# Side-chain substitutions in a minibinder against HigB

The target was the mRNA interferase HigB from Bacteroidota: MRVHLIKRQTVEDFAIQYPGSRASLNDWLGKLKFADWDEPSDIKRTYNAVDVLGRNSNRVIFDIAGNNYRMICKYAFGANQVHLFVCWIGTHAEYDKICKAGSQYSINIY

The starting design was a minibinder of 90 residues: SSELAREVRRLLREARRLLREVRAAGRHNANIKMIVTLLESEADEFQERLRVAMRSRDEAAARASLQDAIDILREMIAELREFLRIARAQ

Computed backbone of the complex, before any changes:
């Protein structure tokens, strides 16, 4: 199934605010256009550095610009496409604090 | 720009109507409920874009933002109609 990125403007706004992320986010968007996922494990076919979270959270973590940024998304498999929603983007250090608090399973600031 | 704003309003009304119908048809389906919630969030963003665009002094940016919303809303509406077709076939 193809992927529908919900609220793509969230990614574009972050790229403007954090120019060091722009090239990697543009690459991420470009790869997403060709994504074909039938189950969560297929996300790893599109992206090399991906953490598919458990606990029935429907969440996935992407590395952006190597070790500089992280993006937390929520996914839902529909009838004809996968819906992907960006829950949080930030620095790796901020991501470490989120994980220490266990908030990666619930955070949504978008 | 007022023509684009009217089209965004029209598409938002249709999308929200369809979201209510899909939510009702899929009320016992956790996956459908999640998708509806996510798309409602996207519709709320487009409502805010409409508000900002109507007050913007940058006409070119306002027009681009509204046209982007129109394109996405049309795709959303098509997808919601497909969800209804599938839900009603079950």

The site on HigB consisted mainly of strands, bearing His4, Ile6, Lys74, Ala76, Phe77, Gln81, His83 and Phe85, and of a short loop from Gly78 to Asn80. Helix 2 of the binder presented the nonpolar Met34, Ile35, Leu38 and Leu39 to the strands. At one end of this stretch, its Asn31 formed a hydrogen bond with the backbone of target Phe77; at the other, its Glu42 and Glu45 met target Ile6 and Lys7. Helix 3 placed Glu79, Glu82 and Phe83 around the short loop, while its Asp68 formed a salt bridge with target Arg8.

All structures and binding effects described here, however reasonable, were computed rather than measured.

## 1. Glutamate 79 to asparagine

The first candidate changed binder glutamate 79 to asparagine and ranked far lower than the starting design. From helix 3, Glu79 had lain against target Gln81 and His83, with a hydrogen bond to Gln81. The variant could not be placed reliably on the target. Asparagine is shorter and uncharged, so the position may have needed glutamate's reach, its charge or both.

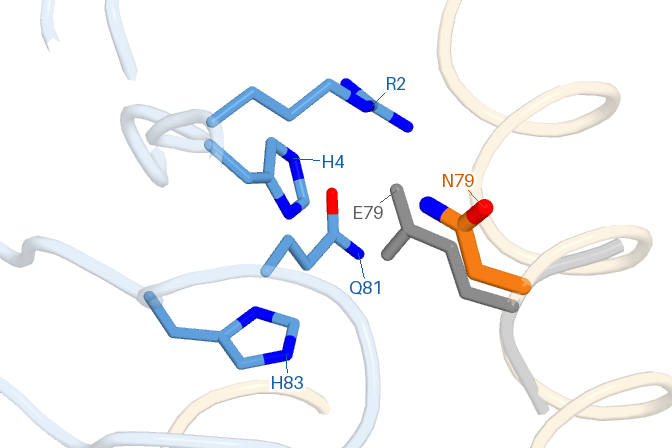
Binder glutamate 79 (gray) to asparagine (orange), overlaid on the earlier design's pose, with target Arg2, His4, Gln81 and His83 in blue. In every panel, a dashed line is a polar contact in that particular model; the text goes by what most predictions agree on, which may be fewer bonds.

## 2. Glutamate 42 to valine

Predicted binding was much weaker when glutamate 42 of the starting design was changed to valine. This helix 2 residue had rested against target Ile6, and no dependable arrangement of the complex emerged without it. Valine is short, branches close to the backbone and is a poorer helix former, any of which could have offset the benefit of a nonpolar group beside an isoleucine.

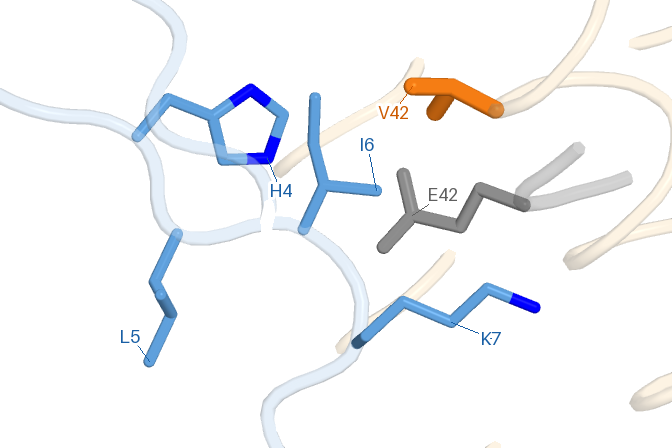
Binder glutamate 42 to valine, with target His4, Leu5, Ile6 and Lys7.

## 3. Methionine 34 to glutamate

Changing binder methionine 34 to glutamate was computed to be highly unfavorable, and the starting design was retained. Met34 had extended from helix 2 to target Asn58, Lys74 and Ala76, whereas the variant's binding mode was uncertain. A nearby lysine might seem to invite an acid, but the methionine probably used the hydrocarbon portion of that lysine, together with the alanine, as a nonpolar surface.

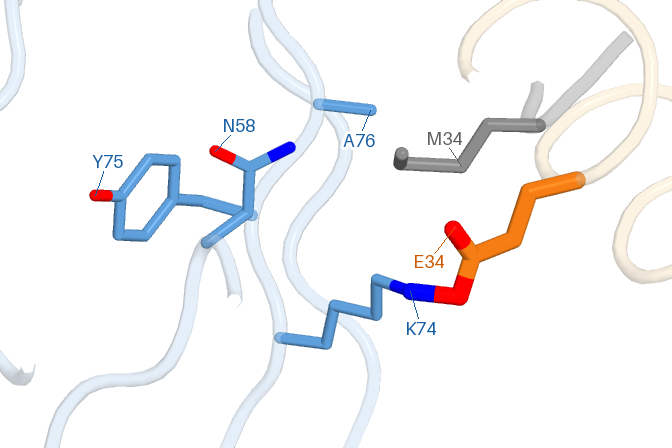
Binder methionine 34 to glutamate, with target Asn58, Lys74, Tyr75 and Ala76.

## 4. Glutamate 82 to alanine

The next candidate changed binder glutamate 82 to alanine and ranked far higher than the starting design. Glu82, on helix 3, had leaned on target Asn80; alanine only grazed Ala79 and Asn80. Meanwhile, binder Glu79 gave up its contacts with target Gln81, settled against Gly78 and Ala79, and gained a hydrogen bond to the backbone of Asn80. Removing a larger, like-charged neighbor may have freed Glu79 to engage the loop. Ala82 was carried forward.

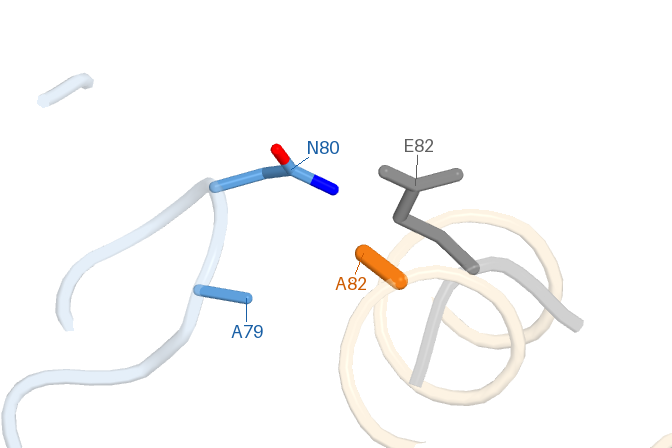
Binder glutamate 82 to alanine, with target Ala79 and Asn80.

## 5. Phenylalanine 83 to tryptophan

With binder phenylalanine 83 changed to tryptophan, the modelled interaction became much weaker than in the Ala82 design. Both aromatic side chains lay over target Gly78 and Ala79, but elsewhere a salt bridge between binder Glu75 and target Arg2 disappeared. The larger ring system may have nudged helix 3 out of position, although the local contacts alone did not explain the result.

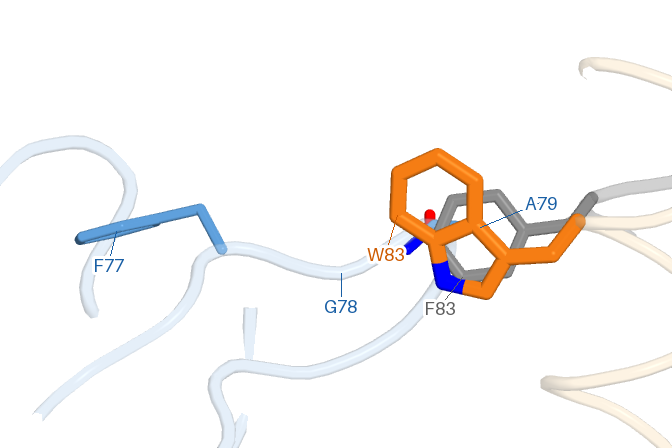
Binder phenylalanine 83 to tryptophan, with target Phe77, Gly78 and Ala79.

## 6. Isoleucine 72 to aspartate

A change of binder isoleucine 72 to aspartate was far inferior by the score to the best design so far. Ile72 had only brushed target His4, and aspartate made no lasting contact with HigB. So small a loss hardly accounted for the outcome. More plausibly, a charged residue with low helix propensity disturbed helix 3 or was costly to shield from water.

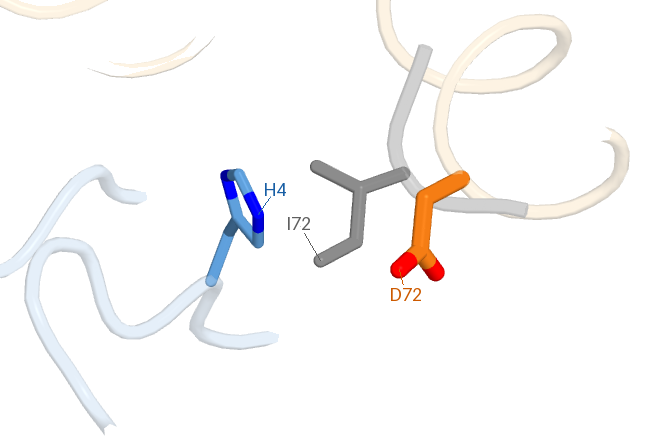
Binder isoleucine 72 to aspartate, with target His4.

## 7. Glutamate 79 to tyrosine

Changing glutamate 79 to tyrosine in the Ala82 design made predicted binding far weaker. In that design, Glu79 fitted against target Gly78, Ala79 and His83, with hydrogen bonds to His83 and to the backbone of Ala79 and Asn80. The tyrosine variant had no well-defined position on HigB. A bulky ring with a single hydroxyl presumably could not reproduce the bonding of a compact carboxylate.

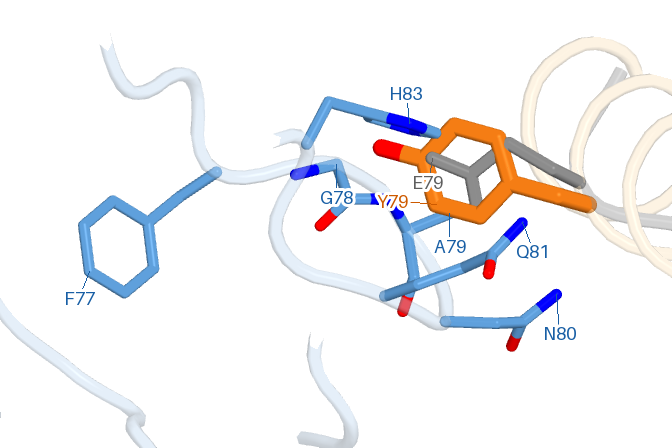
Binder glutamate 79 to tyrosine, overlaid on the earlier pose, with target Phe77 through Gln81 and His83.

## 8. Glutamate 79 to lysine

The substitution of binder glutamate 79 to lysine ranked far below the best design so far. The complex could not be modelled with any certainty. Backbone amide NH groups donate hydrogen bonds, which glutamate can accept and the ammonium group of lysine cannot. Reversing the charge therefore probably deprived the target loop at Ala79 and Asn80 of its partner.

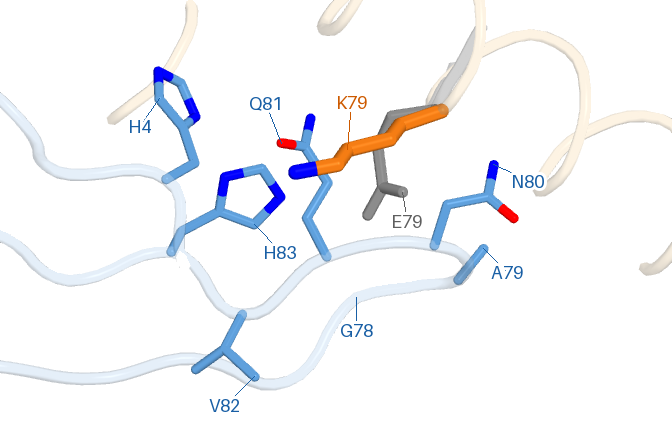
Binder glutamate 79 to lysine, overlaid on the earlier pose, with target His4 and Gly78 through His83.

## 9. Methionine 34 to aspartate

Relative to the Ala82 design, changing binder methionine 34 to aspartate was computed to be strongly unfavorable. Aspartate formed a salt bridge with target Lys74, but methionine's broader contact with Asn58, Lys74 and Ala76 was gone. Charged groups must shed water to pair, and the new bridge apparently did not repay that cost and the loss of nonpolar packing.

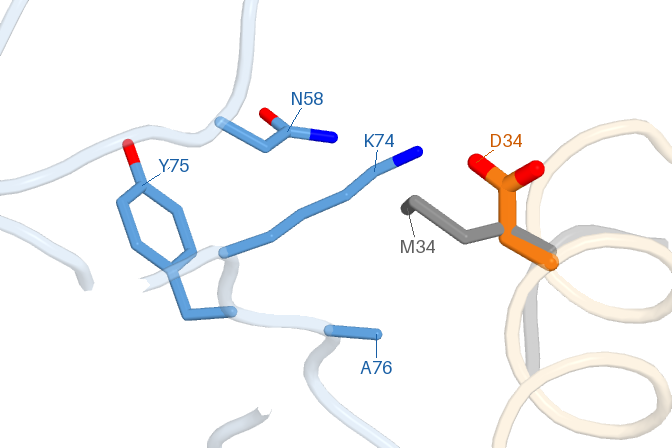
Binder methionine 34 to aspartate, with target Asn58, Lys74, Tyr75 and Ala76.

## 10. Methionine 34 to glutamine

When binder methionine 34 was changed to glutamine, the candidate ranked far lower than the best design so far. It yielded no trustworthy model of the complex. Glutamine is neutral and about as long as methionine, so charge alone could not explain the results at this position. The surface around target Lys74 and Ala76 seemed to call for a nonpolar side chain.

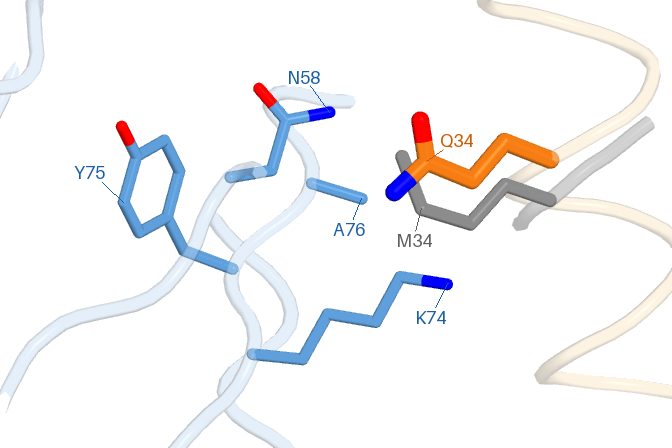
Binder methionine 34 to glutamine, with target Asn58, Lys74, Tyr75 and Ala76.

## 11. Glutamate 45 to tyrosine

Changing glutamate 45 to tyrosine in the Ala82 design made predicted binding much stronger. Glu45, on helix 2, had made only glancing contact with target Lys7 in that design, whereas tyrosine lay against both Lys7 and Gln9. Its broad ring probably offered these long side chains a better surface than a small charged group did. The candidate with Tyr45 and Ala82 became the best design so far.

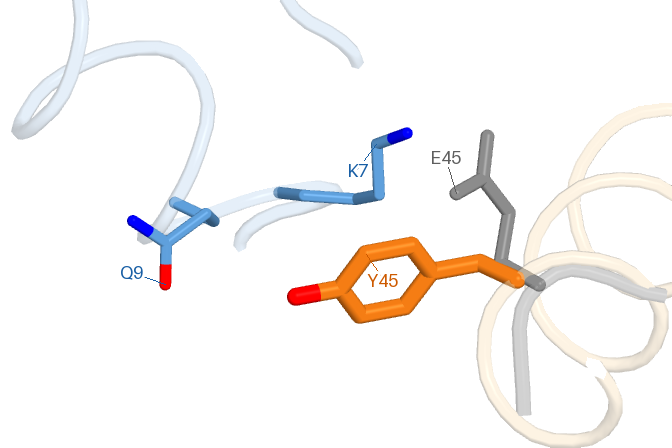
Binder glutamate 45 to tyrosine, with target Lys7 and Gln9.

## 12. Isoleucine 35 to phenylalanine

A candidate changing binder isoleucine 35 to phenylalanine was far inferior by the score to the Tyr45 design. Ile35 had sat against target Ala76 and His83, where helix 2 met the strands. With phenylalanine, the binder's placement became unreliable, which suggested that this space could not accommodate a rigid aromatic ring.

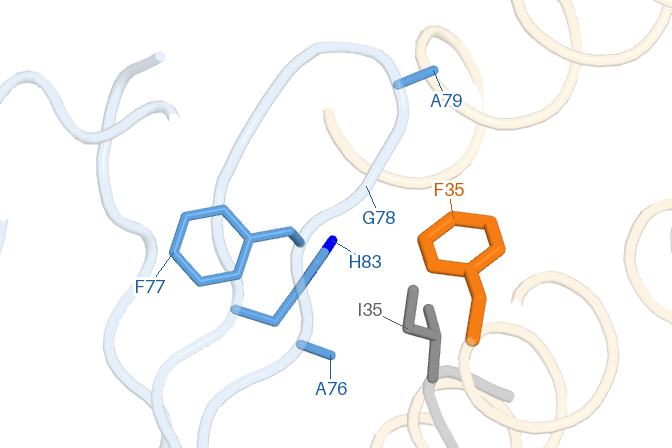
Binder isoleucine 35 to phenylalanine, with target Ala76 through Ala79 and His83.

## 13. Glutamate 79 to methionine

With binder glutamate 79 changed to methionine, the modelled interaction was much weaker than in the best design so far. No convincing bound arrangement was found. Methionine has comparable reach and flexibility but cannot match glutamate's hydrogen bonds to the target loop and His83. Filling the space was apparently insufficient without the carboxylate.

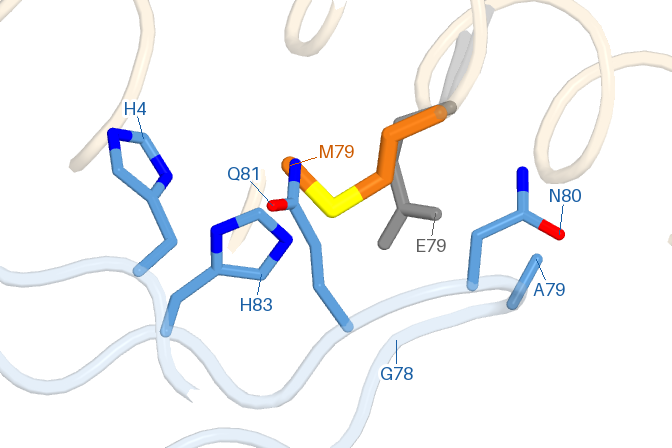
Binder glutamate 79 to methionine, overlaid on the earlier pose, with target His4, Gly78 through Gln81 and His83.

## 14. Leucine 38 to methionine

Changing binder leucine 38 to methionine was computed to be favorable relative to the Tyr45 design. Leucine had contacted target Phe85 from helix 2; methionine kept that contact and also reached Lys74 and Ala76, although binder Leu39 lost its contact with target His83. The longer, unbranched chain probably conformed better to the strand surface. Met38 was carried forward with Tyr45 and Ala82.

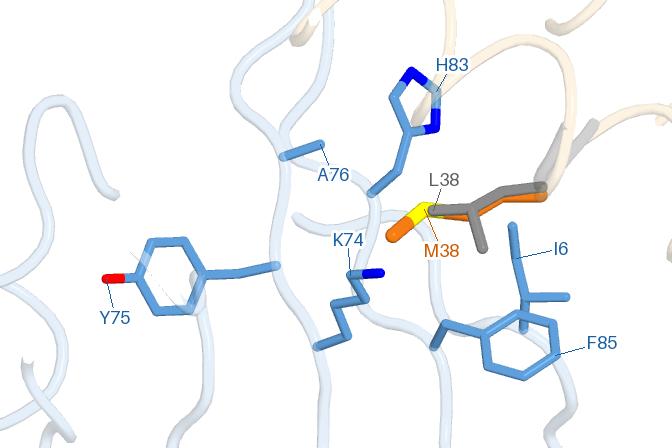
Binder leucine 38 to methionine, with target Ile6, Lys74, Ala76, His83 and Phe85.

## 15. Isoleucine 72 to threonine

The substitution of binder isoleucine 72 to threonine ranked about level with the Met38 design and was not kept. Threonine made fuller contact with target His4 than isoleucine had, without a clear predicted benefit. Tolerance of this small, neutral residue suggested that the earlier penalty for aspartate owed more to its charge than to the loss of isoleucine's bulk.

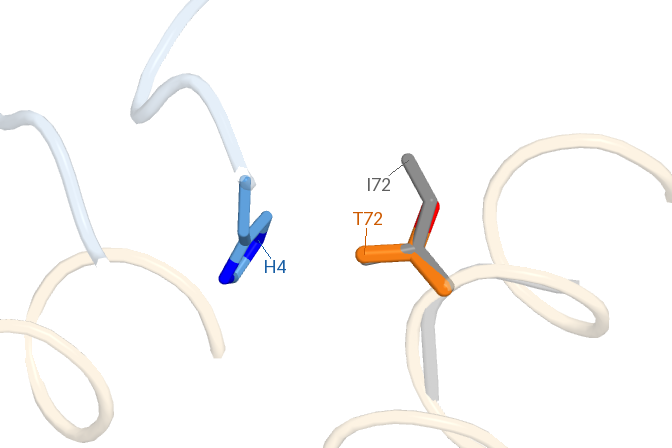
Binder isoleucine 72 to threonine, with target His4.

## 16. Isoleucine 35 to tryptophan

Changing binder isoleucine 35 to tryptophan left predicted binding far weaker than for the best design so far. Where isoleucine had fitted against target Ala76 and His83, tryptophan gave no credible binding geometry. As with phenylalanine, crowding between helix 2 and the target was the likely cause.

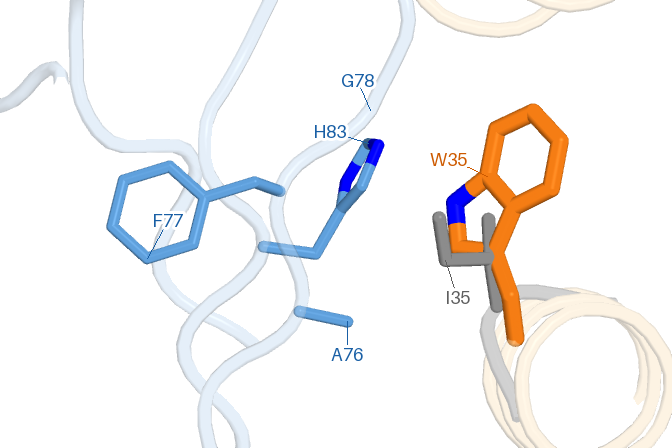
Binder isoleucine 35 to tryptophan, overlaid on the earlier pose, with target Ala76, Phe77, Gly78 and His83.

## The final design and the preferences of the site

The best design overall combined leucine 38 to methionine, glutamate 45 to tyrosine and glutamate 82 to alanine. It ranked far higher than the start, and its interface was predicted with confidence.

Its sequence was: SSELAREVRRLLREARRLLREVRAAGRHNANIKMIVTMLESEADYFQERLRVAMRSRDEAAARASLQDAIDILREMIAELRAFLRIARAQ

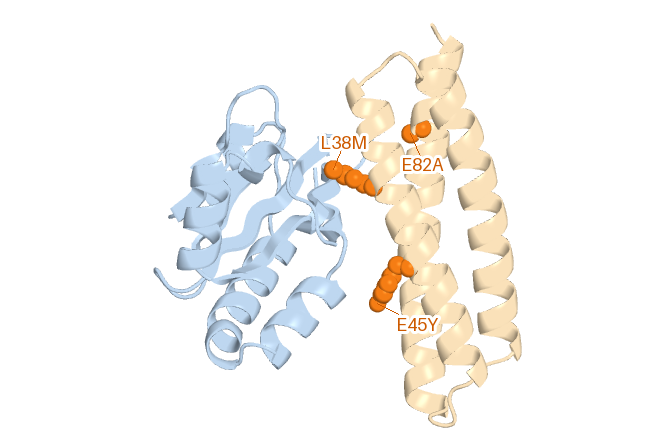
The final complex, with HigB in pale blue, the binder in pale orange and the side chains that differ from the start as orange spheres.

On binder helix 2, the predictions favored nonpolar, nonaromatic side chains around target Ala76: methionine at 34, isoleucine at 35 and methionine at 38. Flanking them, Asn31 formed a hydrogen bond with the backbone of target Phe77, and Glu42 formed one with target His4 while resting against Ile6. Tyrosine at 45 extended the interface over target Lys7 and Gln9.

On helix 3, the predictions favored glutamate at 79, bonded to the target's loop backbone and His83, over every alternative tried. It was best accompanied by a small alanine at 82 and by phenylalanine at 83, which covered target Gly78 and Ala79. Binder position 72 accepted either isoleucine or threonine.

The computed results argued against acidic or amide side chains at binder position 34, aromatic rings at 35, valine at 42, aspartate at 72, loss of the carboxylate at 79 and tryptophan at 83. Beside both Lys7 and Lys74 of the target, they favored side chains that lay along the lysine over acids of complementary charge.